Designing a nanobody against the murein peptidase MepS

The target is murein DD-endopeptidase MepS/murein LD-carboxypeptidase, a cell-wall enzyme from Eubacteriales, possibly represented here by a single domain. Its site combines a helix bearing aromatic, aliphatic and lysine side chains with neighbouring strands and loops.

Target sequence: MWGAEGPNSFDCSGFTQYVFKKSVGVSIPRVSRDQSKFGQSVSRSNLQKGDLIFFDTDGSNNGYVSHVGIYMGGNQFIHASSSGKKVIISNMSSYYNSAFVNARRVL

Starting nanobody: QVQLQESGGGLVQPGGSLRLSCAASGSTSNILIMGWYRQDPGKGRELVALINTVLPPRYAGSVKGRFTISRDNAKNTVYLEMSSLKPEDTAVYYCNAESFGSAAFADEFWGQGTQVTVSS

A model of the two together, with the target as the first chain:
């Protein structure tokens, strides 16, 4: 497999990395899978605004982290959409709830 | 396309207070990060404060505890409450916005600046 770094995973994790570095001066890992192991573990029920939230969105459905966003509260998160190639806000729909892998608190 | 309009600058005595405002107009829905930079003549712009929709505000060390950044999302306006002002705070203050219209790349926008002068 050429690079473990498919464009879609970099877009989402590149967005979170940029925002954390720019906004709070914290360097988080480049790849979403590594981000999913960084910081303090946070349960689904304890999500707070600013937590990193991780999903398995690549169809394997085996809990392999392939996507990341930043939780906004109100059952919403902001993320770089790979299909739309833009930053969007999404609700924790049934799809995203079923794709949820874990969450991390950096701050 | 985002237009930024600063206001609230002026002349103030040491120890005084000012409130800067920055109103954003145009394609504002994709703005994630806004903030304030300042510039002395002949120097580069330095960060003063940043605010975003999801993370805590960031402040330059020289202003922490004296300045507060806040955002009114309904008005697309960012404020900088400046207190305990010192002569070294004298500068042109610029509003900055970063829009994430394309994936992972920010478009950057600047206001025209507002003068803050702190002198006895």
């Amino acid at each position: 497999m050429w690079g473990a770094e498919g464009p879609n995973s970099f877009d989402c994790s590149g967005f979170t990395q940029y925002v954390f570095k720019k906004s709070v001066g914290v360097s988080i890992p480049r790849v979403s899978r590594d981000q999913s192991k960084f910081g303090q573990s946070v349960s689904r029920s304890n999500l707070q605004k600013g937590d990193l939230i991780f999903f398995d969105t690549d169809g394997s459905n085996n809990g392999y982290v392939s996507h990341v966003g930043i939780y906004m509260g109100g059952n919403q998160f902001i993320h770089a959409s790979s299909s739309g190639k833009k930053v969007i806000i999404s609700n924790m729909s049934s799809y995203y709830n079923s794709a949820f892998v874990n969450a991390r608190r950096v701050l | 396309q985002v237009q930024l309009q600063e206001s609230g600058g002026g002349l103030v005595q040491p120890g005084g207070s000012l409130r800067l405002s920055c109103a954003a107009s145009g394609s504002t829905s994709n703005i994630l990060i806004m903030g304030w930079y300042r510039q002395d003549p002949g120097k580069g712009r330095e960060l003063v404060a940043l605010i975003n929709t999801v993370l805590p505000p960031r402040y330059a060390g020289s202003v922490k505890g004296r300045f507060t950044i806040s955002r009114d999302n309904a008005k697309n306006t960012v404020y900088l409450e400046m207190s305990s002002l010192k002569p070294e705070d004298t500068a042109v203050y610029y509003c900055n916005a970063e829009s994430f219209g394309s994936a992972a790349f920010a478009d950057e926008f600047w206001g025209q600046g507002t003068q803050v002068t702190v002198s006895s």

All structures and binding effects here, however plausible, are computed rather than measured. Residues are numbered sequentially along each chain, not by an antibody scheme.

Initially, the binder's Leu32 and Ile33 in CDR1 rest against the target helix, CDR2 covers its end, and Glu98 and Phe100 in CDR3 meet target Tyr18. Each trial modifies the best design so far, called the reference.

1. T53D + P56R is predicted to be harmful. In CDR2, Thr53 makes a backbone hydrogen bond to target Lys49, which Asp53 only grazes. Arg56 lies against target Leu107, as proline does. The lost bond may matter, but the two replacements cannot be judged separately.

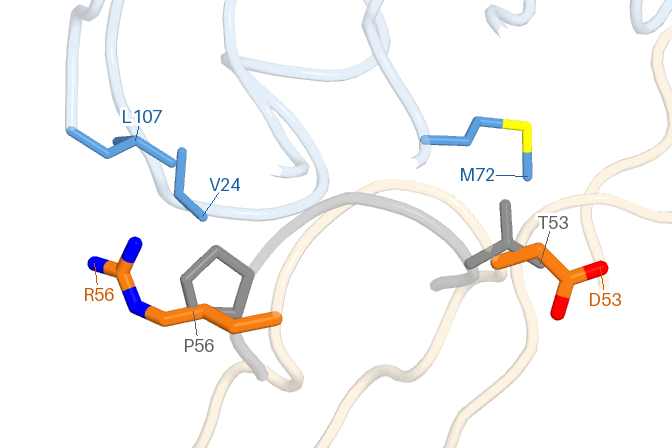
T53D + P56R near target Val24, Met72 and Leu107, with old side chains gray, new ones orange and target residues blue. Only one of the repeated predictions is pictured each time, with dashes for its possible hydrogen bonds; the text goes by what most predictions agree on, which may be fewer bonds.

2. V54W + F100K is predicted to weaken binding greatly. In the reference, Val54 sits against target Ile70 and Met72, and Phe100 against target Phe15, Tyr18 and Val87. The variant cannot be placed reliably, so crowding by tryptophan and a charge among nonpolar neighbours are only possible explanations.

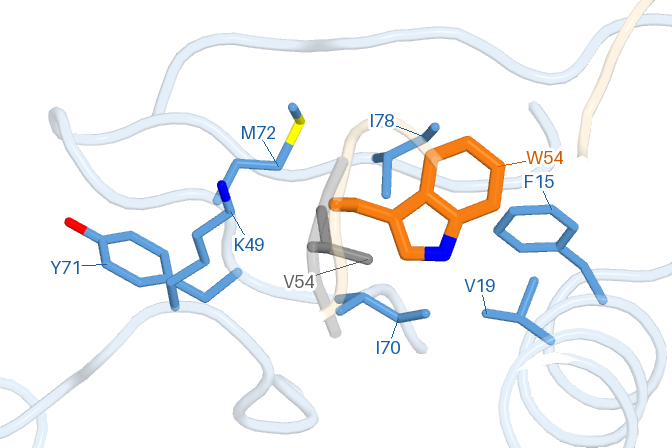
V54W near target Ile70, Met72 and Ile78.

3. With T53E + L55V, the predicted effect is negative. Binder Leu55 nestles among target Val19, Phe20, Ser23, Val24 and Gly50. Shorter valine may underfill that space, and glutamate may disturb the bond to target Lys49, but the variant's position is uncertain.

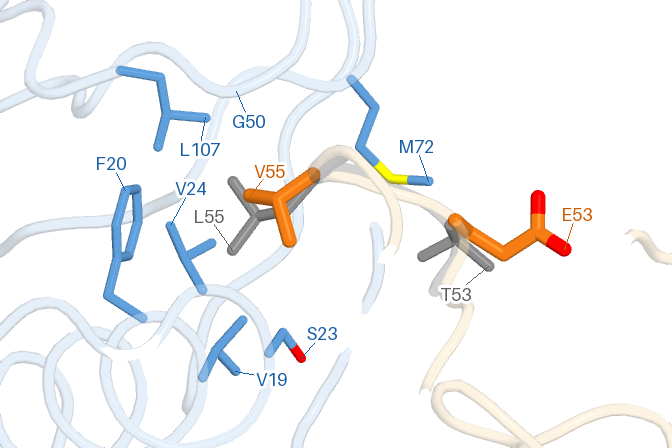
T53E + L55V near target Phe20, Val24 and Met72.

4. R58Q + A104S is predicted to be harmless, and the reference stays. Binder Gln58 keeps arginine's packing against target Ser23 and Val24 and bonds to the backbone of Val24 instead of Lys22, perhaps an even exchange. In CDR3, Ala104 has no steady contact, and serine merely brushes the target.

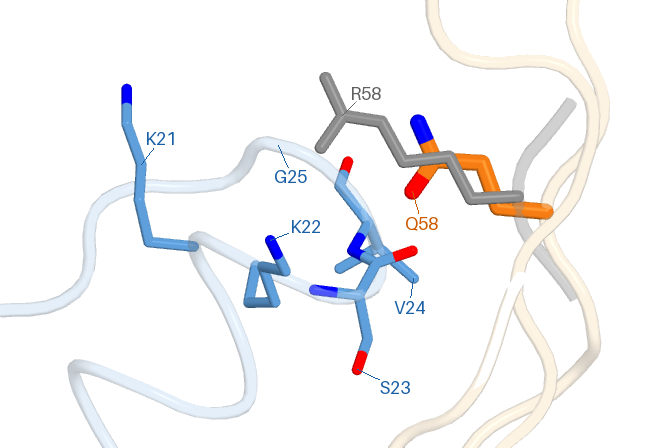
R58Q beside target Lys22, Ser23 and Val24.

5. L55F + G101M leaves predicted binding about the same and is not kept. Binder Phe55 retains most of leucine's partners, suggesting room for a larger hydrophobe, although its CDR2 neighbours lose contacts. Binder Met101 gives up glycine's faint contact with target Lys86.

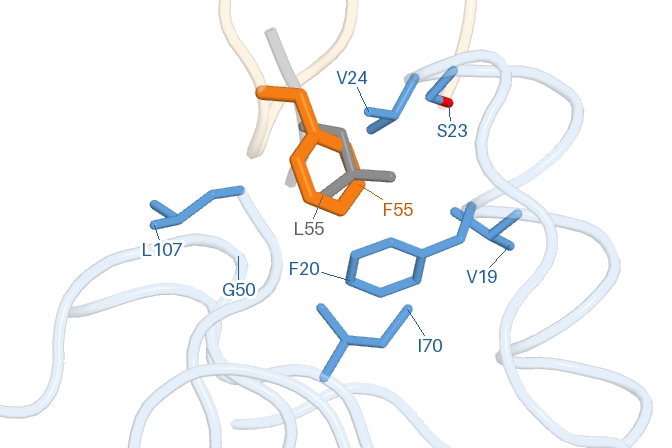
L55F among target Phe20, Ser23, Val24 and Gly50.

6. With E98D + A106L, the modelled interface improves, giving a new reference. Binder Asp98 preserves the hydrogen bond to target Tyr18 and the salt bridge to Lys22, and now also packs against Tyr18. Binder Leu106 meets the same ring as alanine does, perhaps covering it better. Either could account for the gain, which comes despite framework Tyr37 losing its bond to target Lys22.

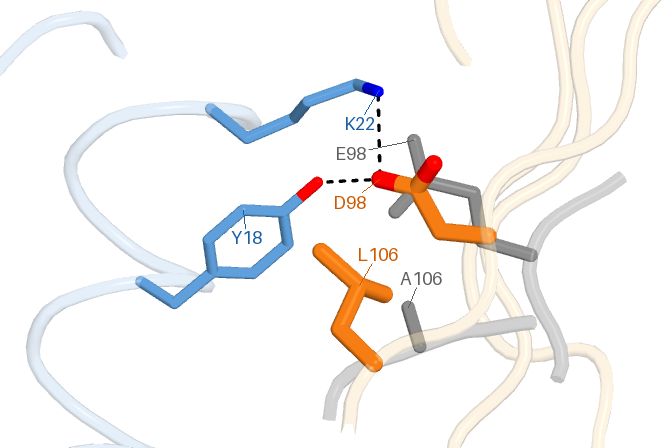
E98D + A106L beside target Tyr18 and Lys22.

7. N52K + L55H is predicted to be very harmful. In the reference, Asn52 hydrogen-bonds to target Ser23, and Leu55 occupies a largely nonpolar patch. A long cation and a polar ring plausibly suit these places poorly, but no dependable pose emerges to show it.

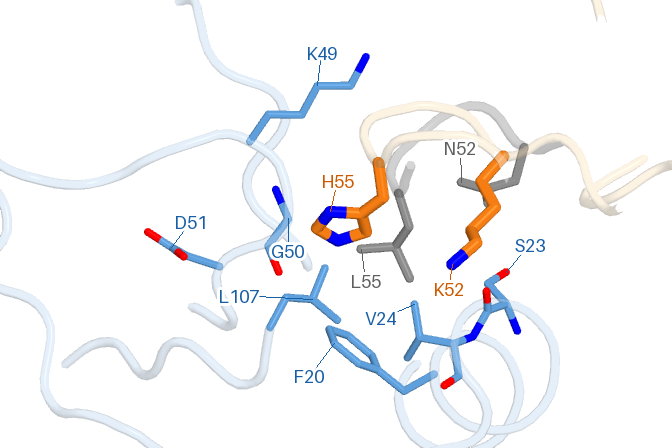
N52K + L55H laid onto the earlier design's pose, near target Phe20, Ser23 and Val24.

8. The predicted effect of N52T + D98E is neutral, so the reference stands. Binder Thr52 loses asparagine's bond to target Ser23, while Glu98 keeps the polar links to target Tyr18 and Lys22. That lysine regains binder Tyr37 but loses binder Glu108, changes that may offset each other.

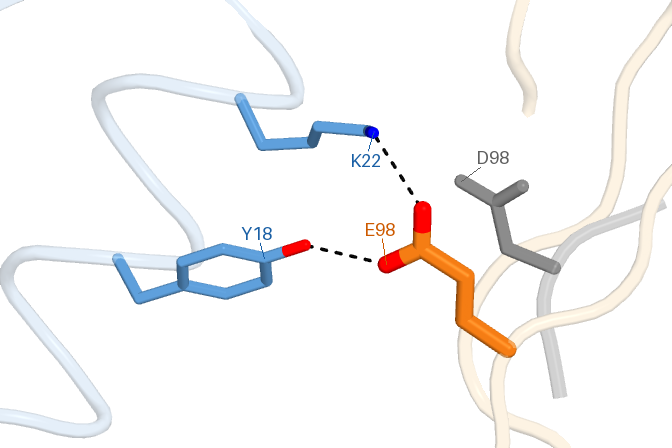
D98E beside target Tyr18 and Lys22.

9. S102R + L106M is predicted to strengthen binding and is carried forward. Binder Met106 reaches target Phe10 as well as Tyr18, while Arg102, replacing an unengaged serine, just skims target Lys86. Binder Phe100 trades target Phe15 for Ile78 and Ile89, and binder Gly101 pairs backbones with target Val87. This seating of CDR3 may outweigh the loss of CDR2 bonds to target Ser23 and Lys49.

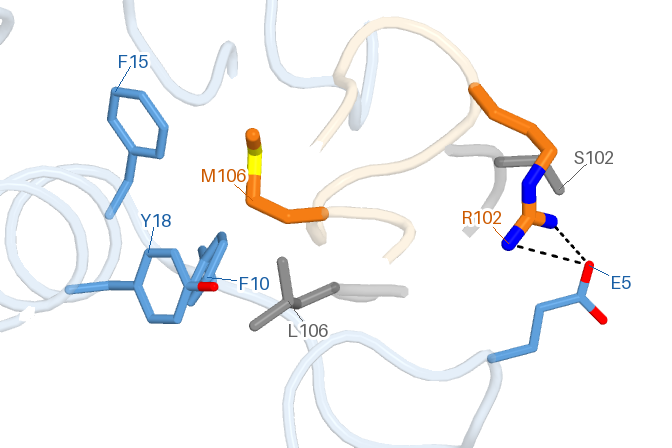
S102R + L106M with target Phe10, Phe15 and Tyr18.

10. P56W + R58Q is predicted to bind much more weakly. Binder Trp56 still meets target Leu107, but Gln58 exchanges arginine's bonds to the target backbone at Lys21 and Lys22 for Val24. Binder Phe100 also leaves target Ile78 and Ile89. The tolerance of R58Q in trial 4 casts suspicion on tryptophan, although that reference differs.

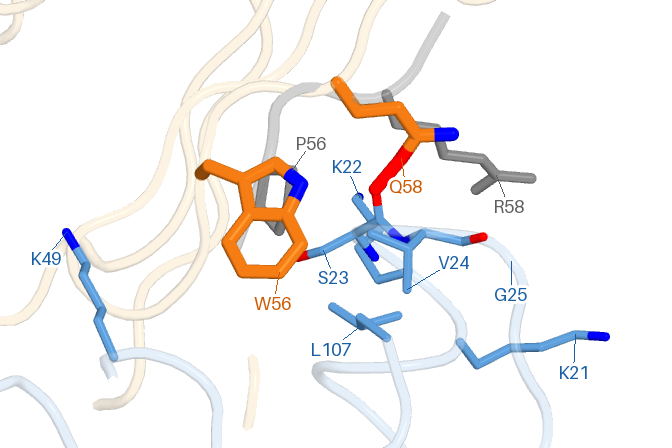
P56W + R58Q near target Lys21, Lys22, Val24 and Leu107.

11. With D98E + A104G, the modelled interface deteriorates. Binder Glu98 keeps the acid's polar contacts, but binder Asn96 loses its bond to target Lys22. Binder Gly104 retains the backbone bonds that alanine now makes with target Phe10 and Lys85, yet no longer packs against Lys85. Glycine's flexibility may add to the cost.

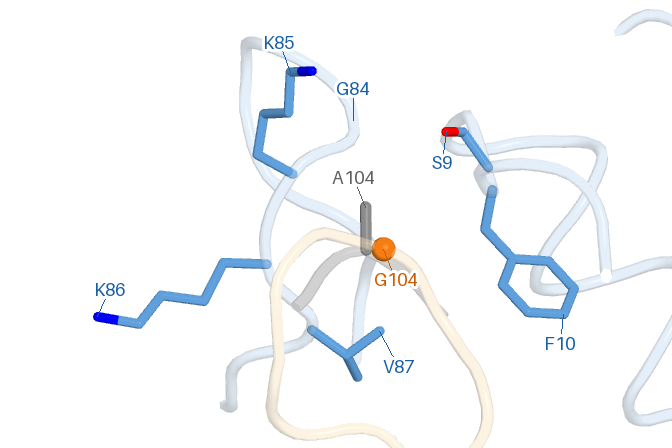
A104G near target Phe10 and Lys85.

12. L55N + A103E has a strongly negative predicted effect. Of leucine's partners, binder Asn55 keeps only target Val24, consistent with an amide fitting poorly in a greasy patch. In CDR3, the backbone bond of position 103 moves from target Val87 to Lys85, which may also contribute.

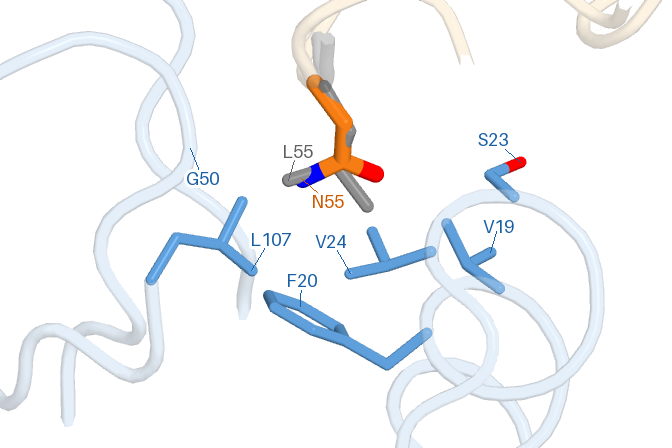
L55N near target Val19, Phe20 and Val24.

13. I33S + R102I is predicted to weaken binding sharply. Binder Ile33 lies against target Lys22, which the small serine scarcely reaches. Binder Ile102, like arginine, only brushes target Lys86, but its neighbours Gly101 and Ala103 lose their backbone bonds to target Val87. Both lost packing and altered loop shape are plausible causes.

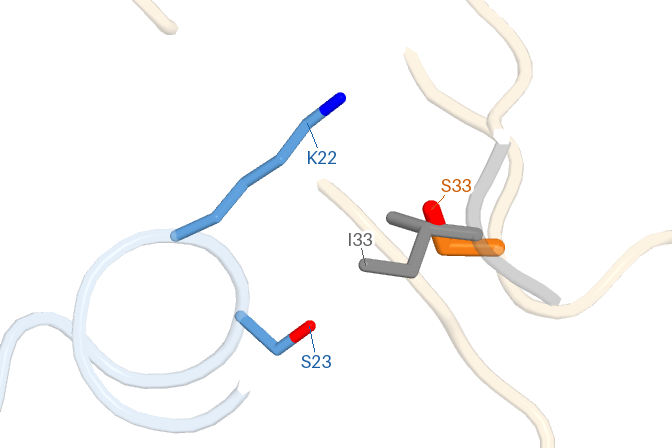
I33S beside target Lys22 and Ser23.

14. L32F + D107M is predicted to be highly harmful. Binder Phe32 keeps target Ile78 and adds Val19, while Met107, replacing a free aspartate in CDR3, reaches target Gly6 and Pro7. However, CDR3 loses its backbone bonds to target Val87, and binder Glu108 approaches the like charge of target Glu5. These costs apparently exceed the value of the new contacts.

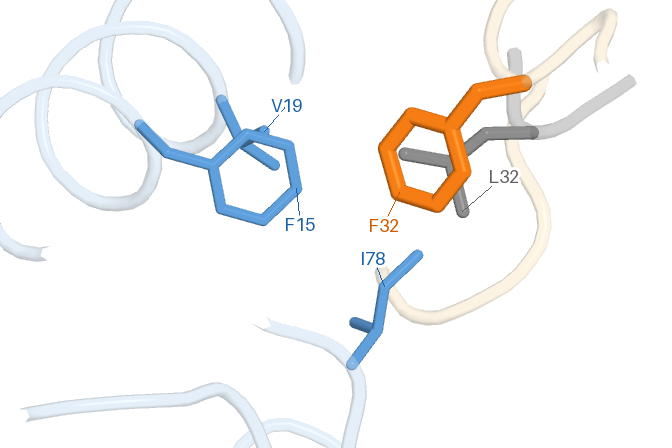
L32F near target Phe15, Val19 and Ile78.

15. V54I + F105T is predicted to be helpful and becomes the reference. Binder Ile54 keeps target Ile70 and Met72 and adds packing against Lys49, though a backbone bond to Gly50 disappears. Binder Thr105 exchanges phenylalanine's packing against target Phe10 for glancing contacts. Isoleucine may fill its space better, but its share is not isolated.

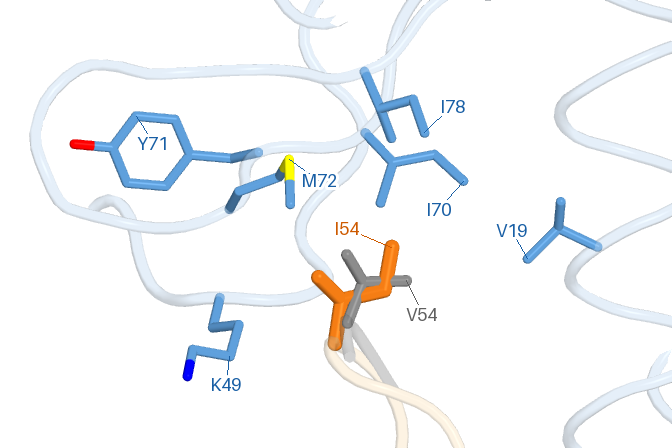
V54I among target Lys49, Ile70 and Met72.

16. N52D + G101N is predicted to bind more weakly. Binder Asp52 gains a hydrogen bond to target Ser23, and Asn101 keeps glycine's backbone bond to target Val87. These contacts do not explain the decline. It may arise elsewhere, as binder Ala103 releases target Val87 and binder Leu32 leaves target Ile78.

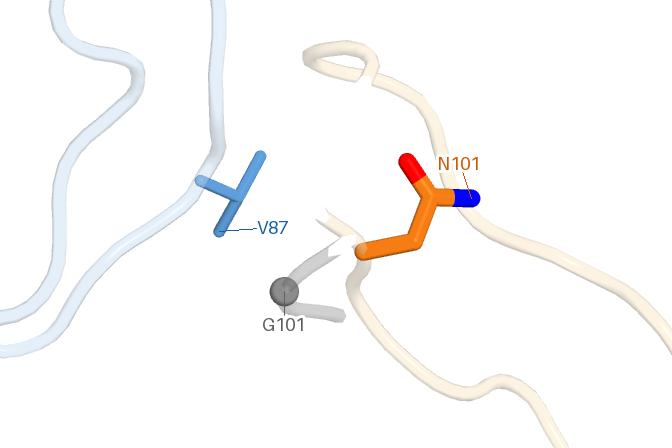
G101N beside target Val87.

17. With I54A + D98Q, the modelled interface deteriorates severely. Binder Ala54 recovers the backbone bond to target Gly50 but loses isoleucine's packing. Neutral Gln98 still bonds to target Tyr18 but cannot form the salt bridge with Lys22. Either loss could matter, as could the loss of CDR3's backbone bonds to target Val87.

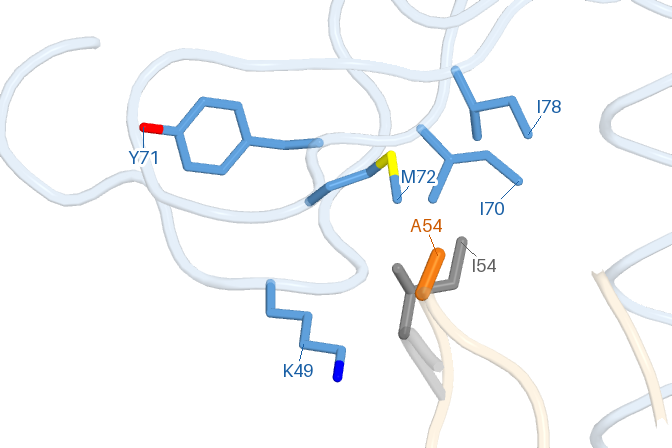
I54A near target Lys49, Ile70 and Met72.

18. For L32E + F100S, the predicted effect is strongly negative. Binder Leu32 and Phe100 together cover target Val19, Ile78, Val87 and Ile89. The variant adopts a different pose, with Glu32 bonding to target Ser90 and Tyr96, and Ser100 making a backbone bond to target Asn91. The hydrophobic pair probably anchors the reference orientation.

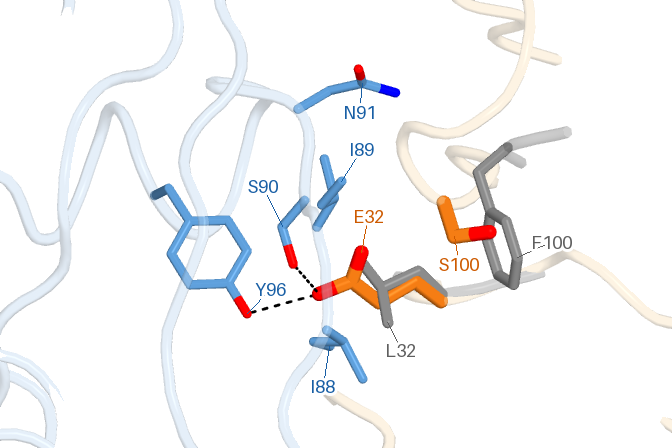
L32E + F100S near target Ser90, Asn91 and Tyr96, with the old binder laid onto the new pose.

The best design comes from trial 15. It carries V54I + E98D + S102R + F105T + A106M and is predicted to bind much more tightly than the start, with a confidently modelled interface.

Final nanobody: QVQLQESGGGLVQPGGSLRLSCAASGSTSNILIMGWYRQDPGKGRELVALINTILPPRYAGSVKGRFTISRDNAKNTVYLEMSSLKPEDTAVYYCNADSFGRAATMDEFWGQGTQVTVSS

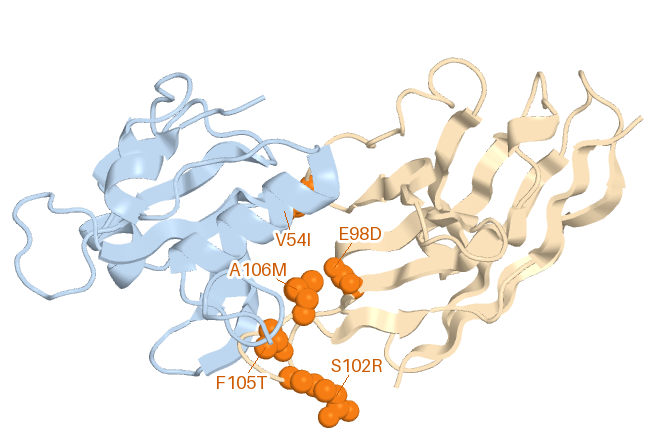
The final complex, with the target pale blue, the binder pale orange and side chains that differ from the start as orange spheres.

Because replacements come in pairs, preferences at single positions remain inferences. The predictions favor hydrophobic binder residues in three places: Leu32 and Phe100 around target Ile78, Ile54 and Leu55 between the helix and strands, and Met106 against target Phe10 and Tyr18. They also favor an acid at binder position 98, possibly aspartate over glutamate, linking target Tyr18 and Lys22. Binder Ile33 and Arg58 support this region, while the CDR3 backbone at 101, 103 and 104 pairs with target Val87, Phe10 and Lys85.

The predictions disfavor polar residues at binder positions 32, 33, 55 and 100, alanine or tryptophan at 54, and large replacements for Pro56. They also argue against disturbing CDR3's backbone bonds to target Val87, even in exchange for new contacts elsewhere.